# Nanobody design against a Methylocystis PIN domain protein

The target was a PIN domain-containing protein from Methylocystis.

Target sequence: MLDTNISSFIIRKASEPLKRHLEKTPPADLSVSVLTEAELRFGVAKTAHATNLARLVENFLSHVAILPWTSEAAAEYALLRCDPAAKGLSLTNMDMLIAAHARAAGAVLVTNDAALLKLAPIMKVVDWTRDS

Starting nanobody, numbered sequentially: QVQLVESGGGLVQAGGSLRLSCAASRRSFNIAEMAWFRQAPGKEREFVAKIIWLKDITTYGDSVKGRFTISRDNAEYLVYLQMDSLKPEDTAVYYCAAILWYEVLFLNEEFKYWGQGTQVTVSS

Here is the predicted structure of the unmutated complex.
């Protein structure tokens, strides 16, 4: 599962290591949360004269699986929010919801956020903006 | 490199049908889109149809909508163009095209890989 930052890097073409990871990954194995879709669509809606950005966002969303929010994801959010491993991390509510969604889906969370990467003891998390 | 091989071209009478096929030279799970284009003598290359692989989303050129159908074999990475109600105006070289996952997102190129083309001739 790609987080919103990684999705934005793909849209902006801002990382060569990220391109190399995408080359090795079947498109069917790539997903985003519906919450990432919401954040990307908000980024378009708030931007004046966003015709090119809207096209790039739609192109990205047409080529990834968009996973719906579920009751299982809500249960994982409650557990994650109470977990001592998440305590003291500077995570937004949205970051915590997306991380919980990745856990519920059995997916690896792809992020470059240092706080999300510190969840490694309790979930699968990787930074594709780095080689290995 | 992705190499594309078209087949199924030939001569057909007006009102007839023909099915084109396109295969990658090797299996590639990285193909994002496959398409058909055509070029008649003295004309510019014309978009015919495309398919977005992951979501099976199809798009057609206005001149072929309702007569042509693009489809895929997901297991074999094959794309087909079913051409029905053929007209003499459909006479052209038909090209298969593809773009890879990272290319559609990173290079902002629509189609990078092209077949050699197959001739379709529709007689009146």
């Amino acid at each position: 599962m790609l987080d919103t930052n990684i999705s934005s890097f793909i849209i902006r073409k801002a990382s060569e290591p990220l391109k190399r990871h995408l080359e090795k990954t079947p498109p069917a194995d790539l997903s985003v949360s519906v919450l990432t879709e919401a954040e990307l669509r908000f980024g378009v809606a708030k931007t004046a004269h966003a015709t090119n950005l809207a096209r790039l966002v739609e192109n990205f969303l047409s080529h990834v699986a968009i996973l719906p929010w579920t009751s299982e994801a809500a249960a994982e959010y409650a557990l994650l929010r109470c977990d001592p491993a998440a305590k003291g991390l500077s995570l937004t509510n949205m970051d915590m919801l997306i991380a919980a969604h990745a856990r519920a889906a059995g997916a690896v969370l792809v992020t470059n956020d240092a706080a999300l990467l510190k969840l490694a003891p309790i979930m699968k998390v990787v930074d594709w903006t780095r080689d290995s | 490199q992705v190499q594309l091989v078209e087949s199924g071209g030939g001569l057909v009478q007006a009102g007839g049908s023909l099915r084109l096929s396109c295969a990658a030279s090797r299996r590639s799970f990285n193909i994002a889109e496959m398409a058909w284009f055509r070029q008649a003598p003295g004309k510019e290359r014309e978009f015919v149809a495309k398919i977005i692989w992951l979501k099976d989303i199809t798009t057609y050129g206005d001149s072929v909508k309702g007569r042509f159908t693009i489809s895929r074999d997901n297991a074999e990475y094959l794309v087909y163009l079913q051409m029905d109600s053929l007209k003499p105006e459909d006479t052209a070289v038909y090209y298969c095209a593809a773009i890879l996952w990272y290319e559609v997102l990173f290079l902002n190129e629509e189609f990078k890989y092209w077949g050699q083309g197959t001739q379709v001739t529709v007689s009146s």

All structures and binding effects described here were computed, and none was measured.

## The CDR3 aromatic residues

Y102H, compared with the starting design, was predicted to roughly preserve affinity. In CDR3, histidine lay against target Glu23 as tyrosine had, suggesting that either ring suited the site, although binder Trp101 lost contact with target Leu22. The starting design remained the running best.

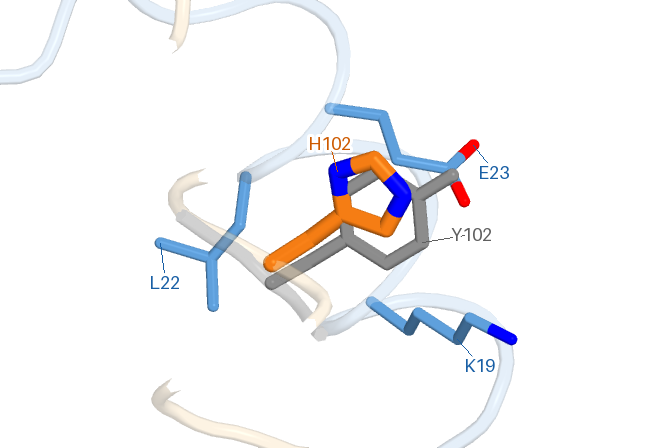
Y102H is shown beside target Lys19, Leu22 and Glu23, with the old side chain gray, the new one orange and target residues blue. Here and below, any dashes link polar atoms that lie close in one sampled model; the text counts only contacts that most of the models share.

When I52A+L54W+F106Q was made, the binder was predicted to bind far worse. Its CDR2 residues Ile52 and Leu54 had both met target His63, while its Phe106 had rested among target Ile10, Lys13, Lys19 and Leu22. The mutant could not be placed reliably, so disrupted packing was only a plausible explanation.

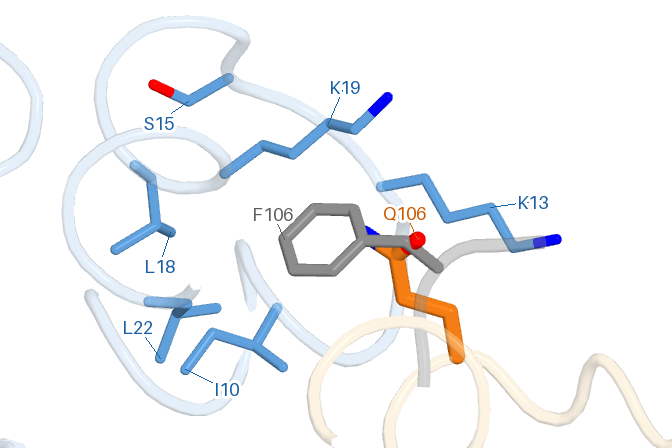
F106Q is shown with target Ile10, Lys13, Lys19 and Leu22.

With N30L+F106Y, the modelled complex seemed more tightly bound. Binder Tyr106 retained the phenylalanine's contacts and added a hydrogen bond to the backbone of target Ser15. In CDR1, the new leucine grazed target Glu23 through Pro27, a stretch the asparagine had also skimmed. Either replacement could have helped, and both entered the running best.

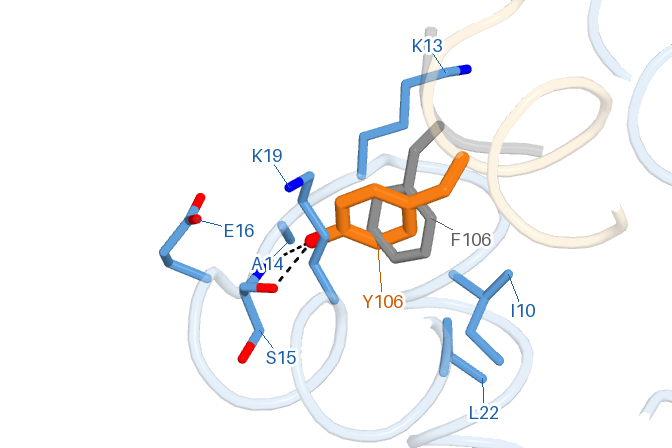
F106Y is shown with target Ile10, Lys13, Ser15, Lys19 and Leu22.

## The CDR1 edge and CDR3 position 105

L30D+I31D, compared with the running best, was predicted to reduce affinity greatly. Binder Leu30 and Ile31 had made only glancing contact around target Pro27. No dependable pose emerged, but two carboxylates near target Glu23 may have been repelled or costly to strip of water.

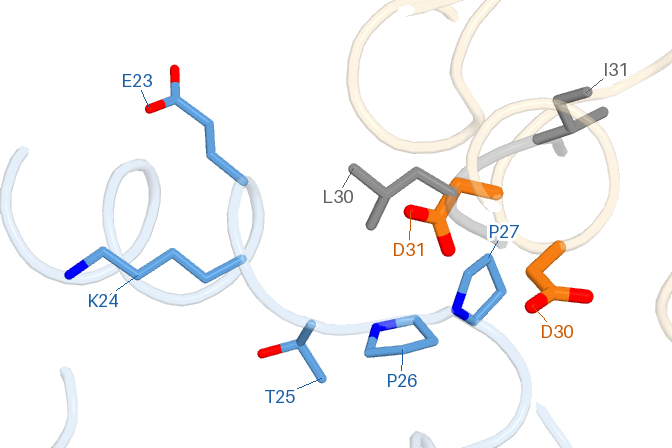
L30D+I31D is overlaid on the earlier design's pose beside target Glu23 through Pro27.

When L30R+I57V+L105S was made, predicted binding was much weaker, and the binder's placement was uncertain. Its Leu30 and Ile57 had only brushed the target, whereas its Leu105 had lain against target Asn59, Phe60 and His63. Serine probably gave up that packing, though its effect was not isolated.

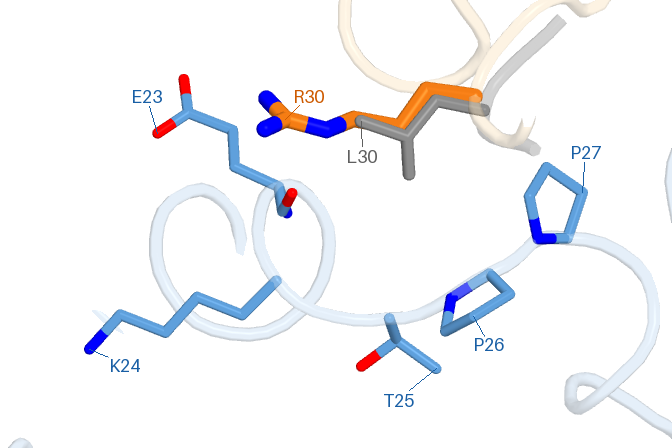
L30R is shown with target Glu23 through Pro27.

With F29E+L105M+E109D, the computed complex seemed tighter, and this mutant became the running best. Binder Glu29 stayed against target Pro26, now joined by binder Leu30. Binder Met105 met target Asn59 and His63 but lacked leucine's contact with Phe60, and neither acid at position 109 engaged the target steadily. These contacts did not clearly explain the gain.

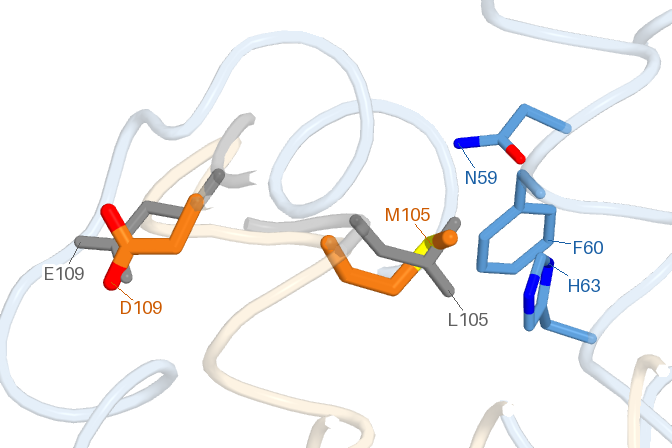
L105M+E109D is shown with target Asn59, Phe60 and His63.

## The nonpolar contacts of CDR3 and CDR2

W101L, compared with the running best, was predicted to enhance affinity and was carried forward. The tryptophan had touched target Ile10, Leu22, Pro27, Leu30, Phe60 and His63, and hydrogen-bonded to the His63 backbone. Leucine kept only Pro27 and Leu30. However, binder Val104 gained a backbone hydrogen bond to target Asn59 and contact with His63, while binder Met105 reached target Phe60. The smaller side chain apparently let its neighbors settle against the target.

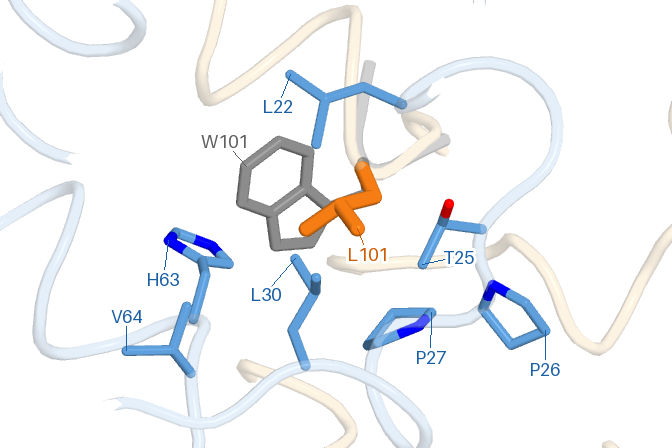
W101L is shown with target Leu22, Pro27, Leu30 and His63.

When L54F+I57Y+Y106N was made, the binder was expected to bind far worse. The new CDR2 rings found partners, Phe54 at target Ala28, Val64 and Ala65, and Tyr57 at target Ser62. Binder Asn106, however, made just a backbone hydrogen bond to target Lys13, where tyrosine had nestled among Ile10, Lys13, Leu18, Lys19 and Leu22. Losing that ring was a likely, though unisolated, cause.

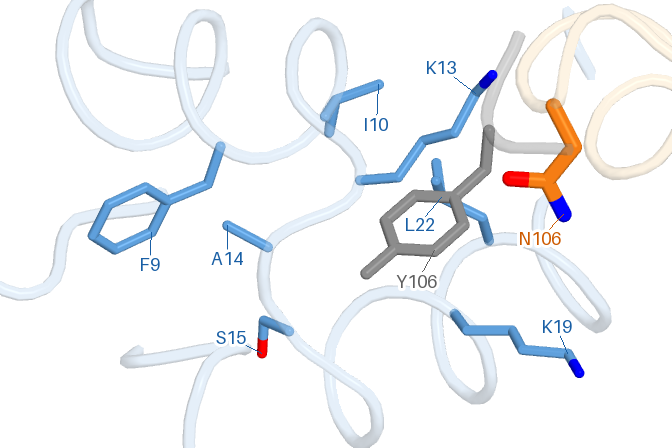
Y106N is shown with target Ile10, Lys13, Lys19 and Leu22.

With L100N+M105L, the modelled complex seemed about as tightly bound, and the running best stood. Binder position 100 had no lasting target contact before or after. Leucine at 105 kept methionine's contacts with target Ile10 and Phe60, though not His63, suggesting that either nonpolar chain could cover this patch.

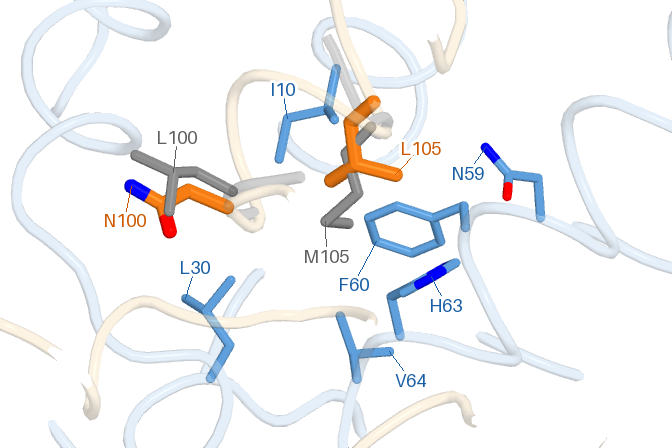
L100N+M105L is shown with target Ile10, Phe60 and His63.

Y102F was predicted to leave affinity about level with the running best and was not adopted. Both rings rested on target Leu22 and Glu23, so the hydroxyl appeared dispensable.

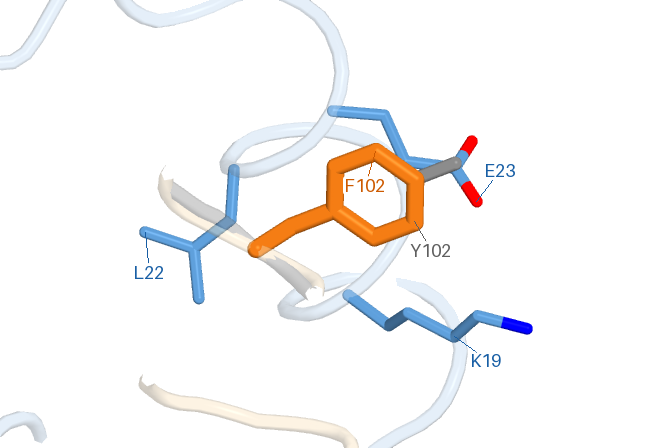
Y102F is shown with target Lys19, Leu22 and Glu23.

When A32R+L54F+M105D was made, predicted binding fell sharply, leaving no trustworthy pose. Binder Ala32 and Leu54 had both sat near target Pro27, where larger residues might crowd the interface. Aspartate at 105 would also have brought charge to the nonpolar target Ile10 and Phe60. Any of these could have contributed.

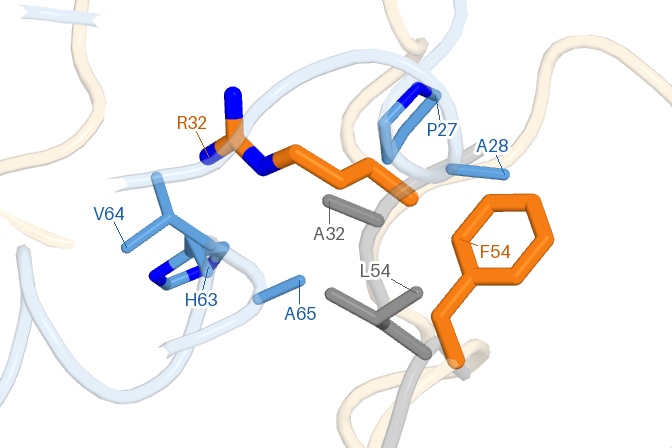
A32R+L54F is shown with target Pro27, Ala28, His63 and Val64.

With I99S+M105L, the computed complex seemed about equally tight, and the running best was unchanged. Neither residue at binder position 99 held a steady target contact, and leucine at 105 again covered target Ile10 and Phe60.

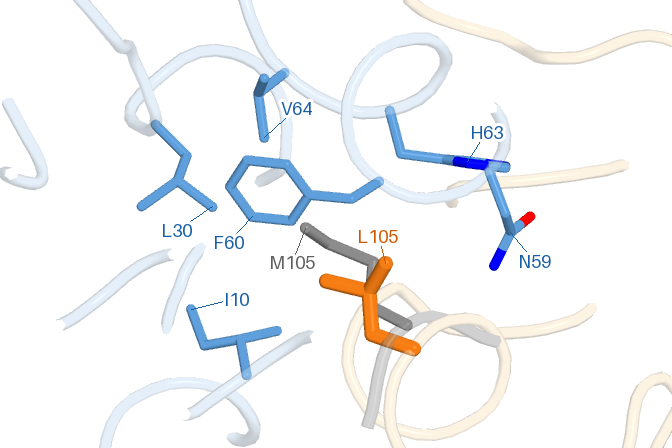
M105L is shown with target Ile10, Phe60 and His63.

## The target surface from Lys13 to Glu23

E29F+Y106F, compared with the running best, was predicted to roughly preserve affinity and was not kept. Binder position 29 still met target Pro26. Binder Phe106 retained the ring's packing but lost the hydrogen bonds to the backbone of target Lys13, Ala14 and Ser15. Unless the replacements offset each other, the ring mattered more than those bonds.

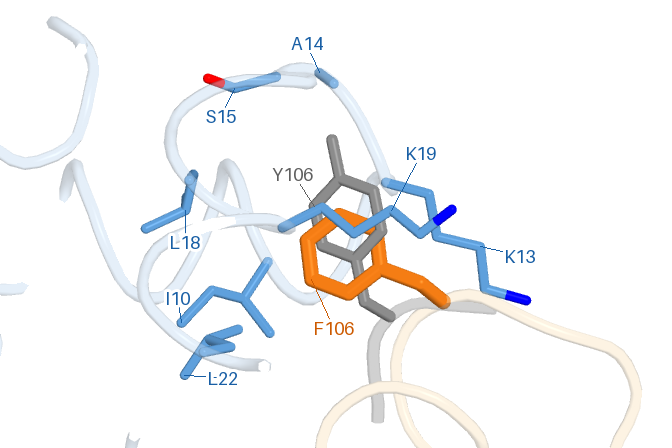
Y106F is shown with target Ile10, Lys13, Ala14, Ser15 and Leu22.

When K55N+Y106D was made, the binder was predicted to bind worse. Its Lys55 had hydrogen-bonded to the backbone of target Leu61 and Val64, whereas the shorter asparagine bonded to that of Ser62. Its Asp106 lost the ring's packing and made only a backbone hydrogen bond to target Lys13. Both changes may have cost affinity.

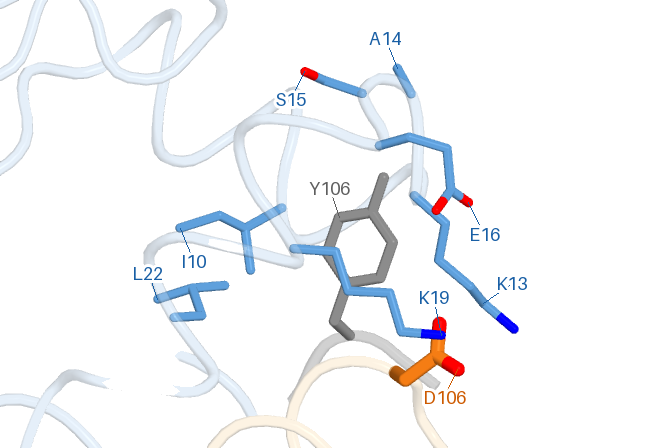
Y106D is shown with target Ile10, Lys13, Lys19 and Leu22.

With Y102S+M105L, the modelled complex seemed more tightly bound, and both replacements were carried forward. Binder Ser102 still touched target Leu22 and Glu23 without a ring. Binder Leu105 covered target Ile10 and Phe60 and gained a backbone hydrogen bond to Lys13, although binder Tyr106 lost its bonds to target Lys13 and Ser15. The loop may have reseated, but neither replacement was tested alone.

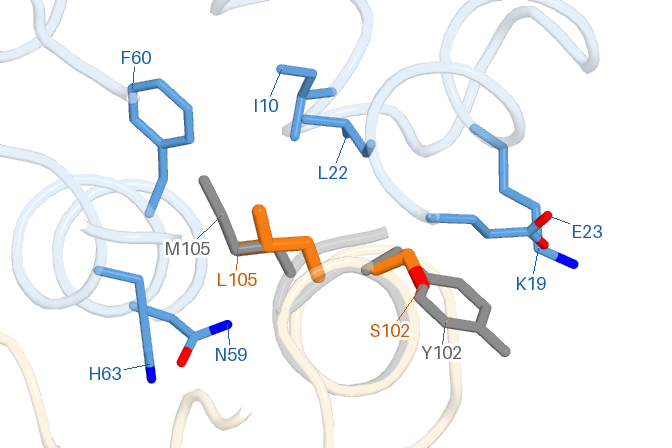
Y102S+M105L is shown with target Ile10, Leu22, Glu23 and Phe60.

V104S+Y106E, compared with the running best, was predicted to reduce affinity greatly. Binder Ser104 kept valine's contacts with target Asn59 and His63. Binder Glu106 formed a salt bridge with target Lys19 but left Ile10 and Leu22, and binder Glu103 came near the like-charged target Glu23. The new ion pair apparently could not make up for the lost packing and added repulsion.

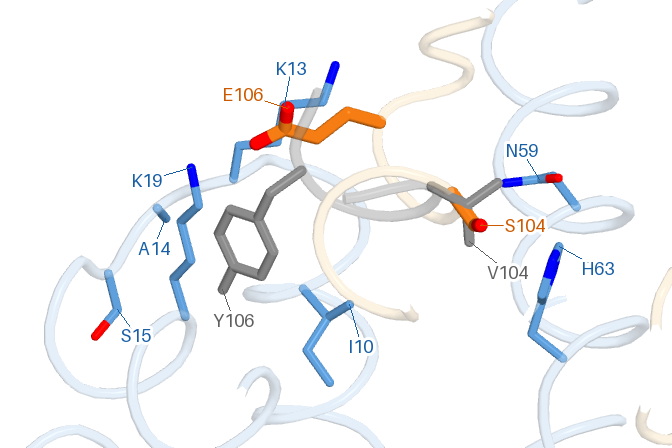
V104S+Y106E is shown with target Lys13, Lys19, Asn59 and His63.

## The whole interface

The best design carried F29E+N30L+W101L+Y102S+F106Y+E109D, with position 105 restored to leucine, and was predicted to bind far better than the starting nanobody.

Final sequence: QVQLVESGGGLVQAGGSLRLSCAASRRSELIAEMAWFRQAPGKEREFVAKIIWLKDITTYGDSVKGRFTISRDNAEYLVYLQMDSLKPEDTAVYYCAAILLSEVLYLNDEFKYWGQGTQVTVSS

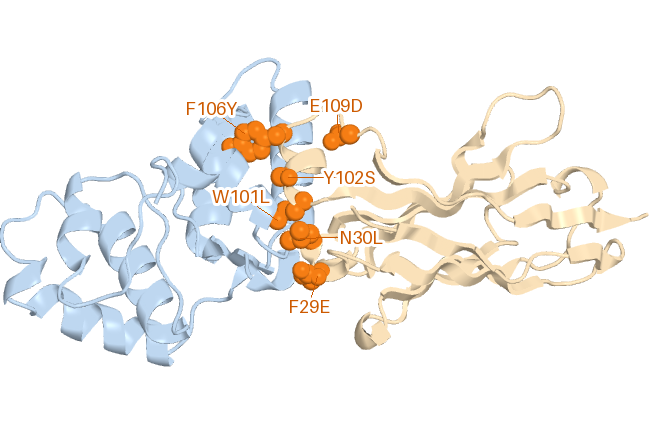
The final complex is shown with the target pale blue, the binder pale orange and side chains that differ from the start as orange spheres.

The predictions favored an interface built around CDR3: tyrosine or phenylalanine at 106 against target Ile10, Lys13, Lys19 and Leu22, and leucine or methionine at 105 over target Ile10 and Phe60. They preferred leucine to tryptophan at 101 and required no ring at 102. Binder Glu33, Ile52, Leu54 and Val104 surrounded target His63, binder Lys55 bonded to the nearby target backbone, and binder Glu29 and Leu30 covered target Pro26, although none of these was varied alone.

The predictions argued against replacing the ring at 106 with an amide or acid, placing serine or aspartate at 105, or introducing charge at binder positions 30 to 32. Each of these warnings came from mutants with several replacements.